# Designing an antibody against a PadR-like regulator

The target is a PadR-like family transcriptional regulator from Eubacteriales: MPSDNSLYSGDMTMLILKLLENKDMYGYEMIETLQINSNNMFQFKAGTLYPLLHTLVNQNYLNCCEKEANGKIRKYYSLTSQGKKLLQDKTSIWKKYVKTMASVLEVEVY

The starting binder is an antibody Fv: VH: QVQLVQSGAEVKKPGSSVKVSCKASGGTSTEIYTHWVRQAPGQGLEWIGRIDEDDGDANYNQKFKGRATITADKSTSTAYMELSSLRSEDTAVYYCARQEFEDDDDNIYWGQGTLVTVSS VL: QIQLTQSPSSLSASVGDRVTITCSASSSVDLIYWYQQKPGKAPKAWIYYNSELFSGVPSRFSGSGSGTDYTLTISSLQPEDFATYYCQQINYDTSTFGGGTKVEIK

Folding the sequences together gives this model.
Amino acid sequence: MPSDNSLYSGDMTMLILKLLENKDMYGYEMIETLQINSNNMFQFKAGTLYPLLHTLVNQNYLNCCEKEANGKIRKYYSLTSQGKKLLQDKTSIWKKYVKTMASVLEVEVY
Amino acid sequence: QVQLVQSGAEVKKPGSSVKVSCKASGGTSTEIYTHWVRQAPGQGLEWIGRIDEDDGDANYNQKFKGRATITADKSTSTAYMELSSLRSEDTAVYYCARQEFEDDDDNIYWGQGTLVTVSS
Amino acid sequence: QIQLTQSPSSLSASVGDRVTITCSASSSVDLIYWYQQKPGKAPKAWIYYNSELFSGVPSRFSGSGSGTDYTLTISSLQPEDFATYYCQQINYDTSTFGGGTKVEIK
């Protein structure tokens, strides 16, 4: 399965942006939150997530800052203006894709 | 803090195999990649491959495909690298490097190295 | 497979000098790791994700770069910094090291 060029390979970026839409999070918190929110259907591996978070900071879609949580200094991530725009754009494209696929497959998606 | 202890030095004849072990202690991470890297005398570092210790998925430098086998036993926190059809060019120090992902950290720990000498 | 070329292969410098080591990739890479190795010792993790220092690494070390060109810089060389430095890239399921840069006392 070509991970970098499929719709599924792009989902990780959109999911990260969505998790951060209303709350700053550290990396492990994102792993737990996605697992809970997806009813265990999706699970980030830290070995994939942490490098991607750094890449998104380099691309100015995220900011990173250190905050204390539970006696430990953690790297918290937040959306930039560009990150919020990217989320909106990806969500729009995804909605069009889902609507088109549902029509072609003659199925309903709730 | 994580300690990696590798098996002892070995002297091997050409055509034989060697299996080097790497036992980890003190680690608490559940997401672990173990890399194997070698260094011939006076030379640089050469990546052999790695294993994802959770699912056993291993990846290899193409140079070593067919000769190298990387495995792990999570119950004993021990990784293994076996190299077959040894040649004199395989004389090197073999290192394990354990990459742990824990609470937003990407930490890498190195074993002490295992000298493998291939001579006739 | 991505090749990493380190430059220079060796250099001589004095305590207090600013030292810059380069790592050039044959095609674009996102992230580079750096390692310090002293003779007879295992490598030590030094810099990850291009610019992040591993715990215990002195602040005189810094990393930078993007695309194909990456650098490690020592702002004021100290006696304990004389070592060989290696860069490494990880591309999903494979990895390569650069050839190393040996930093020697002048």
């Amino acid at each position: 399965m070509p991970s970098d060029n499929s719709l599924y390979s792009g989902d990780m970026t959109m999911l990260i942006l969505k998790l951060l839409e209303n709350k700053d999070m550290y990396g492990y918190e994102m792993i737990e939150t996605l697992q809970i929110n997806s009813n265990n259907m999706f699970q980030f591996k830290a070995g994939t997530l942490y490098p991607l978070l750094h890449t998104l900071v380099n691309q100015n879609y995220l900011n990173c800052c250190e905050k204390e949580a539970n006696g430990k200094i953690r790297k918290y991530y937040s959306l930039t203006s560009q990150g919020k725009k990217l989320l909106q754009d990806k969500t729009s494209i995804w909605k069009k894709y889902v609507k088109t696929m549902a029509s072609v497959l003659e199925v309903e998606v709730y | 803090q994580v300690q990696l202890v590798q098996s002892g030095a070995e002297v091997k004849k050409p055509g034989s195999s060697v299996k080097v072990s790497c036992k980890a202690s003190g680690g608490t991470s559940t997401e672990i990649y173990t890399h194997w890297v070698r260094q011939a005398p006076g030379q640089g570092l050469e990546w052999i491959g790695r294993i994802d210790e959770d699912d056993g998925d291993a990846n290899y430098n193409q140079k070593f495909k067919g000769r190298a086998t990387i495995t792990a036993d999570k119950s004993t926190s021990t990784a293994y690298m076996e190299l077959s059809s040894l040649r004199s060019e395989d004389t090197a120090v073999y290192y394990c490097a354990r990459q742990e992902f824990e609470d937003d950290d990407d930490n890498i720990y190195w074993g002490q190295g295992t000298l493998v000498t291939v001579s006739s | 497979q991505i090749q990493l070329t380190q430059s220079p292969s060796s250099l001589s410098a004095s305590v207090g000098d600013r030292v810059t080591i380069t790592c050039s990739a044959s095609s674009s890479v996102d992230l580079i790791y750096w390692y310090q190795q002293k003779p007879g010792k295992a490598p030590k993790a030094w810099i990850y994700y291009n610019s992040e220092l591993f715990s215990g690494v002195p602040s005189r070390f810094s990393g930078s770069g993007s695309g194909t060109d990456y650098t490690l810089t020592i702002s004021s060389l100290q006696p304990e910094d004389f070592a060989t430095y290696y860069c490494q890239q990880i591309n999903y399921d494979t990895s390569t090291f650069g050839g190393g840069t040996k930093v020697e006392i002048k």

Binder residues are marked HC (heavy chain) or LC (light chain) and numbered sequentially along each chain. Every structure here is modeled, and every binding outcome is a prediction rather than a measurement.

The site has a largely uncharged helical middle, formed by target A46, G47, Y50, P51 and H54. Positive charge comes from target K45 in a loop and from K72, R74 and K75 on a strand. The binder meets the middle with hydrophobic side chains and the charges with acidic ones. It starts as the current lead, the design each new set of swaps is made on.

1. The swaps are HC E31L, HC F101V and LC Y92R. HC E31 hydrogen-bonds to the backbone of target A46 and G47, HC F101 rests on those residues and target Y50, and LC Y92 has no stable contact. The prediction is that these swaps may make the binder less potent than the current lead. No reliable pose emerges, but leucine cannot make glutamate's hydrogen bonds, and valine covers less surface than phenylalanine.

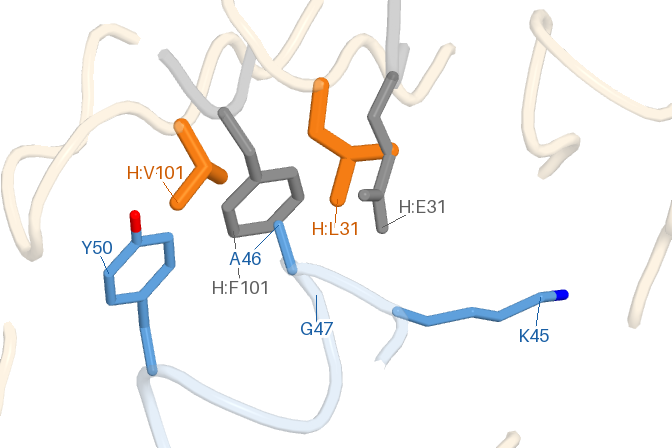
HC E31L and HC F101V, with old side chains in gray, new ones in orange, and target K45, A46, G47 and Y50 in blue. The close-ups each come from a single predicted structure, whose polar contacts are dashed; a bond that most other predictions lack is treated as absent in the text.

2. This design combines HC F101S, LC D30F and LC L31E. HC F101 covers the helical middle, LC D30 grazes target T55, and LC L31 sits against target P51 and H54. After the swaps, the binder is predicted to bind more loosely. Its placement is uncertain, though serine and glutamate are plausibly poor substitutes for hydrophobic side chains on this surface.

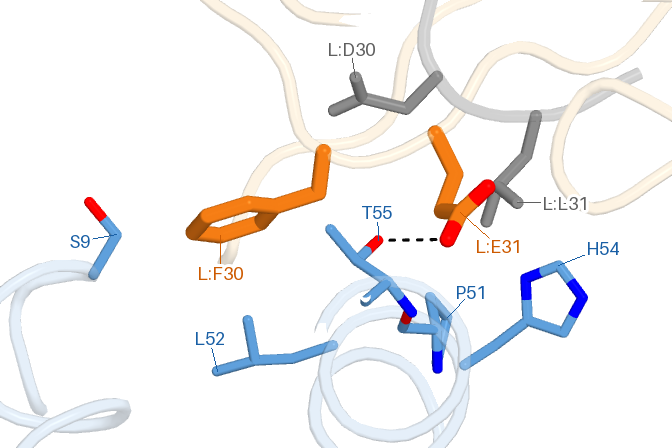
LC L31E and LC D30F with target S9, P51, L52, H54 and T55.

3. Next come HC D103E, LC Y49L and LC E52I. HC D103 forms salt bridges with target K72 and R74, LC E52 pairs with target K75, and LC Y49 lies on target Y50, P51 and H54. If these swaps go ahead, the current lead is expected to remain the better binder. The new contacts are unclear, but losing a ring and a charge pair may contribute.

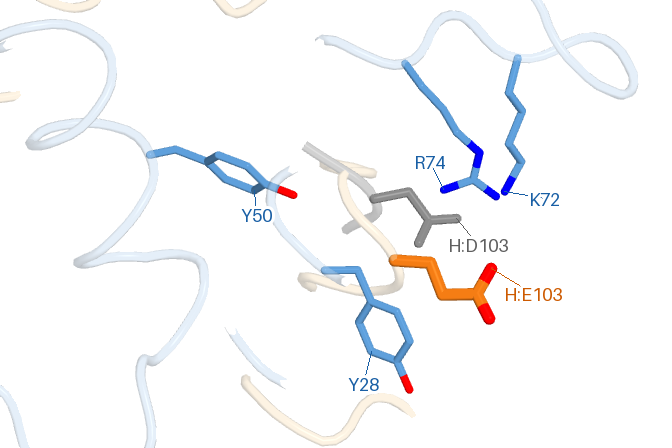
HC D103E with target Y28, Y50, K72 and R74.

4. HC F101Y and HC D104W both change CDR-H3. HC F101 touches target A46, G47 and Y50, while HC D104 pairs with target R74 and hydrogen-bonds to the backbone of target G27 and Y28. Modeling suggests the pair may leave the binder less potent. There is no dependable pose, though tryptophan would be a bulky, uncharged stand-in for that aspartate.

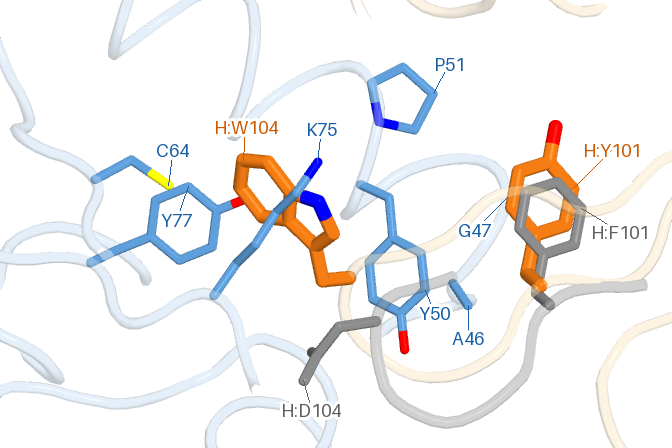
HC D104W and HC F101Y laid onto the earlier pose, with target A46, G47, Y50, P51, C64, K75 and Y77.

5. Here HC E102M joins LC Y49F. HC E102 has no consistent partner, and LC Y49 leans on target Y50, P51 and H54. After these swaps, predicted binding is looser. The tyrosine loses only its hydroxyl, and without a settled complex, the contacts do not explain the result.

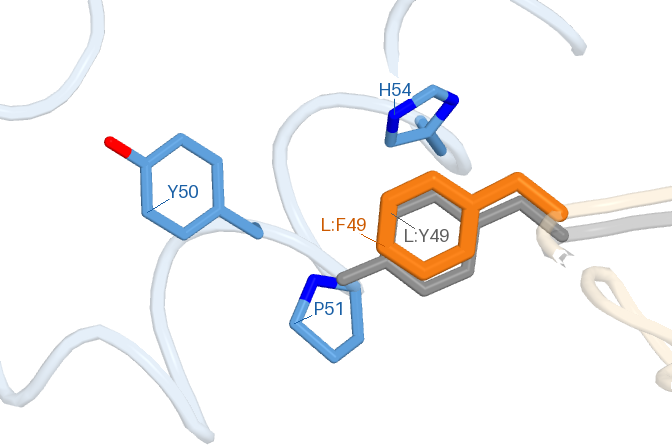
LC Y49F with target Y50, P51 and H54.

6. The swaps are HC E31K and LC Y49W. HC E31 lies against target K45 and A46, and LC Y49 against the helical middle. If they go ahead, the current lead is predicted to stay ahead. The model cannot place this variant reliably. Lysine may be repelled by target K45, and tryptophan may fit the tyrosine's space poorly.

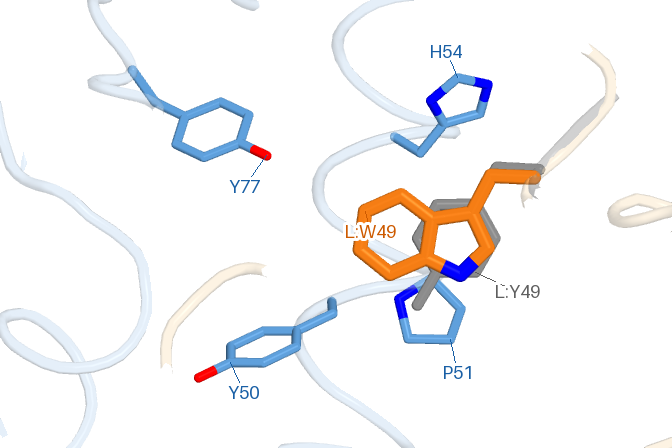
LC Y49W laid onto the earlier pose, with target Y50, P51, H54 and Y77.

7. This design pairs HC E102T with LC E52Y. HC E102 has no consistent partner, while LC E52 forms a salt bridge with target K75. The prediction is that they may make the binder far more potent, and both carry forward into the current lead. LC Y52 now lies against target H54 and K75. The backbones of HC T102 and HC D103 hydrogen-bond to target Y50, and HC D103 gains a backbone-to-backbone bond with target Y28, although LC Y49 loses some packing. The added ring, a better-seated CDR-H3 or both could be responsible.

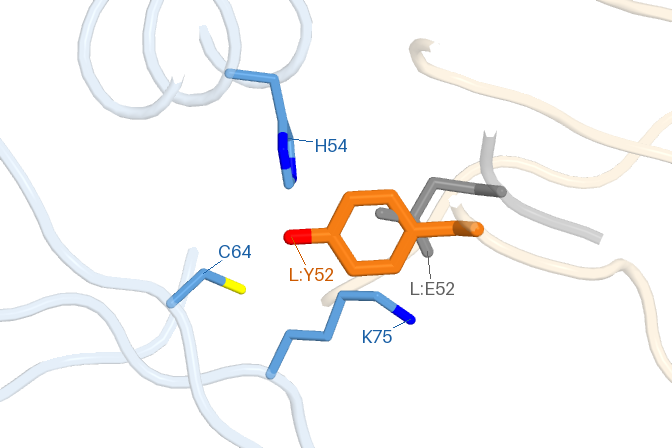
LC E52Y with target H54, C64 and K75.

8. Next are HC F101I, LC L31H and LC Y48R. HC F101 and LC L31 cover the helical middle, and the framework residue LC Y48 hydrogen-bonds to target K75. After the swaps, the binder is expected to bind far more loosely. No trustworthy pose results. Disturbed packing and a positive charge near target K75 are both possible causes.

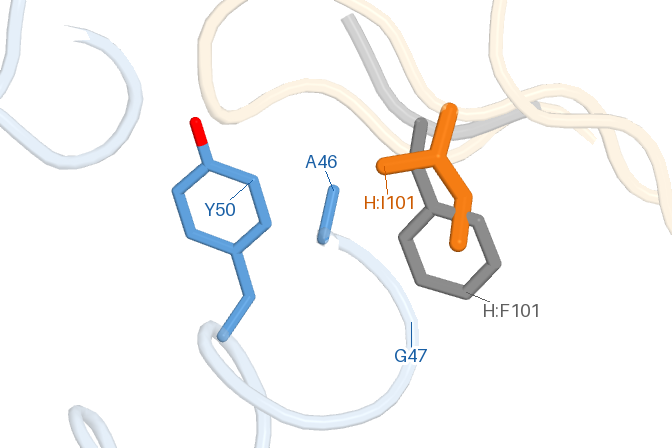
HC F101I with target A46, G47 and Y50.

9. This design makes HC Y33F, HC D52N and HC D105K. HC Y33 brushes target G47, while HC D52 and HC D105 form salt bridges with target K45 and K75, respectively. If these go ahead, the current lead is predicted to be the better binder. HC F33 and HC N52 hold no lasting contact, and HC K105 pairs with target E66. That new bridge apparently cannot offset losing the old ones and the backbone bond between HC D103 and target Y28.

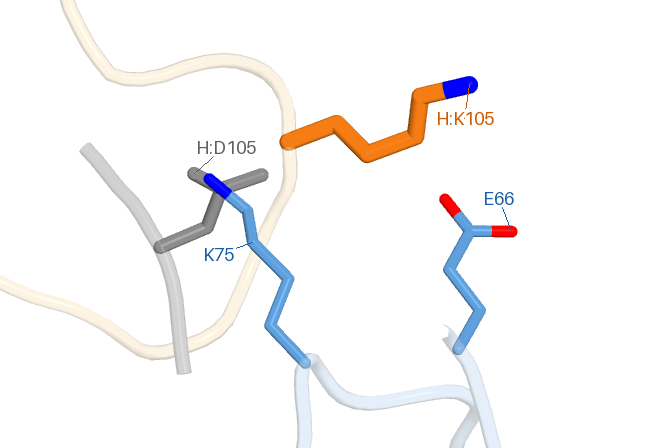
HC D105K with target E66 and K75, the old binder laid onto the new pose.

10. The swaps are HC D104N and LC Y48W. In the current lead, HC D104 nestles against target Y26 and R74 and bonds to the backbone of target K75, a residue LC Y48 also hydrogen-bonds to. Modeling suggests the pair may render the binder far less potent. HC N104 only skims target I73, and LC W48 touches target K75 without the hydrogen bond. CDR-H3 also loses backbone bonds to target Y28 and Y50, so the aspartate's charge may help position the loop.

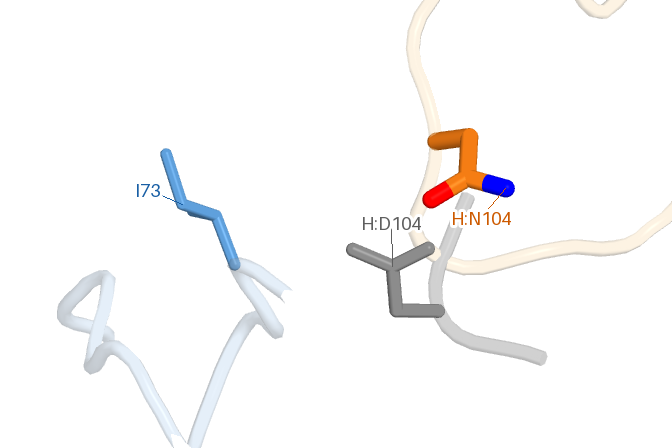
HC D104N with target I73, the old binder laid onto the new pose.

11. Here HC E31D accompanies LC Y48G. HC E31 reaches the backbone of target A46 and G47, and LC Y48 bonds to target K75. After both swaps, computed binding is looser. HC D31 still touches target A46 but hydrogen-bonds to target Y28 instead, while LC G48 makes no stable contact. Aspartate may be too short for glutamate's job, though the missing tyrosine could matter as much.

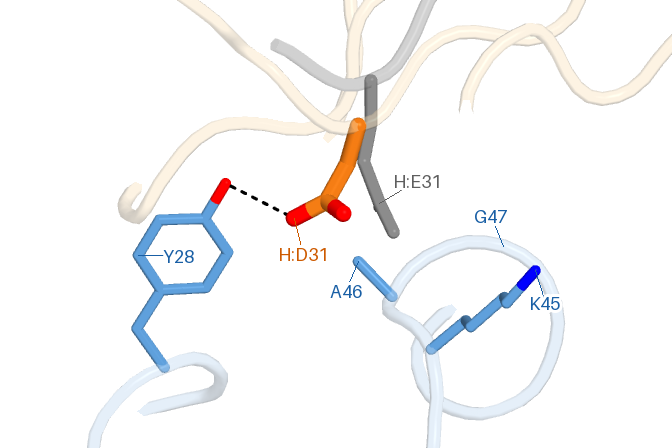
HC E31D with target Y28, K45, A46 and G47.

12. This design has HC E31Q, HC D105E and LC D30N. HC E31 bonds to target A46 and G47, HC D105 pairs with target K75, and LC D30 contacts target T55 and N58. If the swaps go ahead, the current lead is expected to bind better. HC Q31 keeps only target A46, HC E105 scarcely reaches target K75, and LC N30 keeps only target T55. These polar contacts seem sensitive to both charge and length.

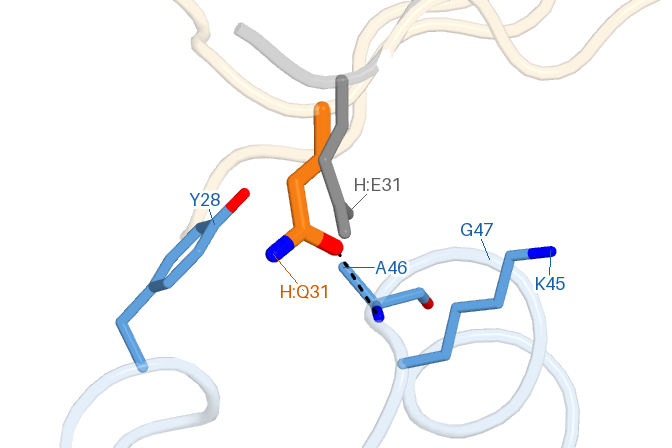
HC E31Q with target Y28, K45, A46 and G47.

13. Next come HC D104R, LC Y49F and LC N50P. HC D104 sits against target Y26 and R74, LC Y49 touches target H54, and LC N50 grazes target N58. By prediction, these may leave the binder far less potent. The pose is unresolved, but arginine would face a positive strand, and proline could distort CDR-L2.

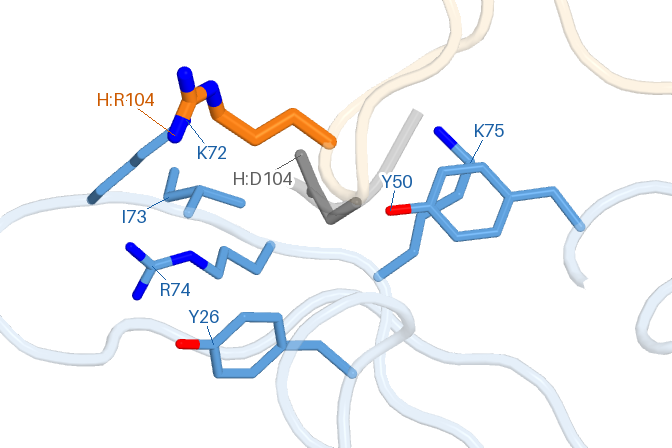
HC D104R laid onto the earlier pose, with target Y26, Y50, K72, I73, R74 and K75.

14. HC S29G and HC N107I change residues with no lasting hold on the target. After the swaps, the binder is predicted to bind more loosely. Neither new residue engages the target, yet HC D103 loses its backbone bond to target Y28, and HC D104 loses contacts with target Y26 and Y50. An indirect effect on loop shape is plausible.

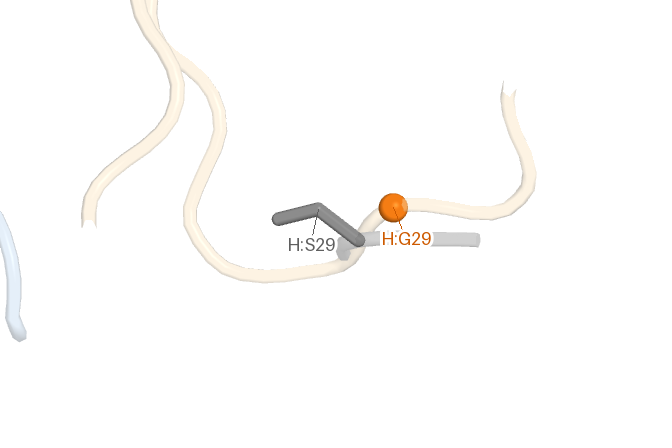
HC S29G, with no target residue close enough to draw.

15. HC T30I, HC D106E and LC N91T also change residues without stable target contacts. If they go ahead, the current lead is predicted to be outperformed by a wide margin, so all three carry forward. HC I30 settles against target Y28 and A46, and LC Y49 regains target Y50 and P51, while HC E106 and LC T91 remain unengaged. The isoleucine's hydrophobic contact is the most direct explanation, but no design tests it alone.

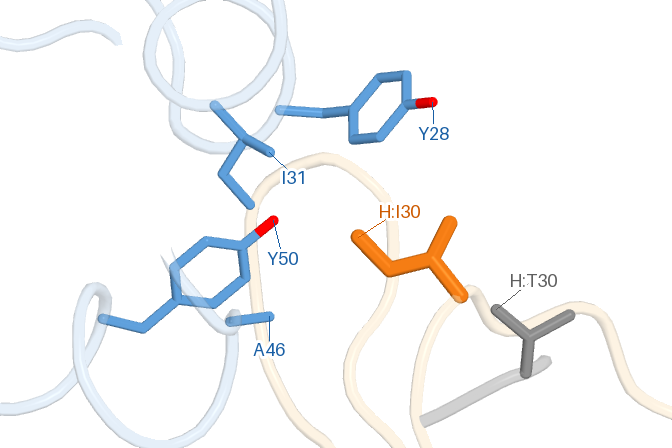
HC T30I with target Y28, I31, A46 and Y50.

16. The swaps are HC D52Y, HC D105Y and LC Y49Q. The aspartates pair with target K45 and K75, respectively, and LC Y49 covers target Y50, P51 and H54. Modeling suggests these swaps may make the binder far less potent than the current lead. No reliable complex emerges, but removing the salt bridges along with a well-placed ring is a likely cause.

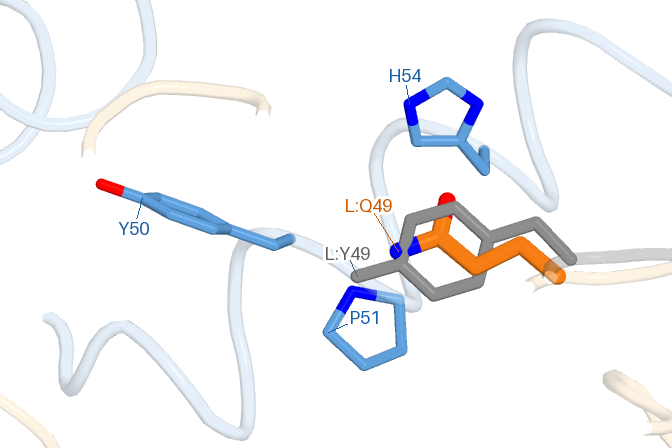
LC Y49Q laid onto the earlier pose, with target Y50, P51 and H54.

The best binder overall is design 15, which carries HC T30I, HC E102T, HC D106E, LC E52Y and LC N91T. Its interface is modeled with confidence, and it is predicted to bind far better than the start.

Its sequence is: VH: QVQLVQSGAEVKKPGSSVKVSCKASGGTSIEIYTHWVRQAPGQGLEWIGRIDEDDGDANYNQKFKGRATITADKSTSTAYMELSSLRSEDTAVYYCARQEFTDDDENIYWGQGTLVTVSS VL: QIQLTQSPSSLSASVGDRVTITCSASSSVDLIYWYQQKPGKAPKAWIYYNSYLFSGVPSRFSGSGSGTDYTLTISSLQPEDFATYYCQQITYDTSTFGGGTKVEIK

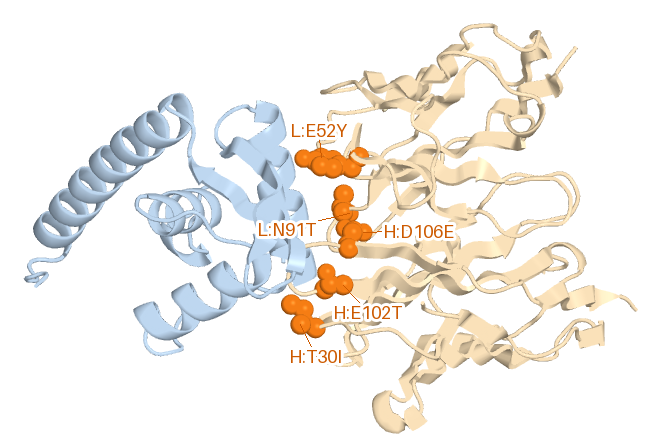
The final complex, with the target in pale blue, the binder in pale orange and side chains that differ from the start as orange spheres.

So what does this target want? The predictions favor hydrophobic and aromatic side chains over its helices: HC F101 on target A46, G47 and Y50, and LC L31 and LC Y49 around target P51 and H54. Both improved designs extend that coverage, with LC Y52 on target H54 and K75 and HC I30 on target Y28 and A46, though each arrives with other swaps.

Around that core, the predictions favor acids of the original length. HC E31, HC D52 and HC D55 gather at target K45, while HC D103, HC D104 and HC D105 face target K72, R74 and K75. The salt bridge from LC E52 is an exception, since it can be traded for tyrosine packing. CDR-H3 shape also seems important: the backbone bond between HC D103 and target Y28 disappears in every losing design whose contacts can be read.

The predictions argue against putting positive charges near the target's lysines and arginine, neutralizing or resizing the HC acids that contact them, and replacing HC F101, LC Y48 or LC Y49, even with similar rings. Because every design changes several residues, these cautions describe patterns across designs rather than the cost of any single swap.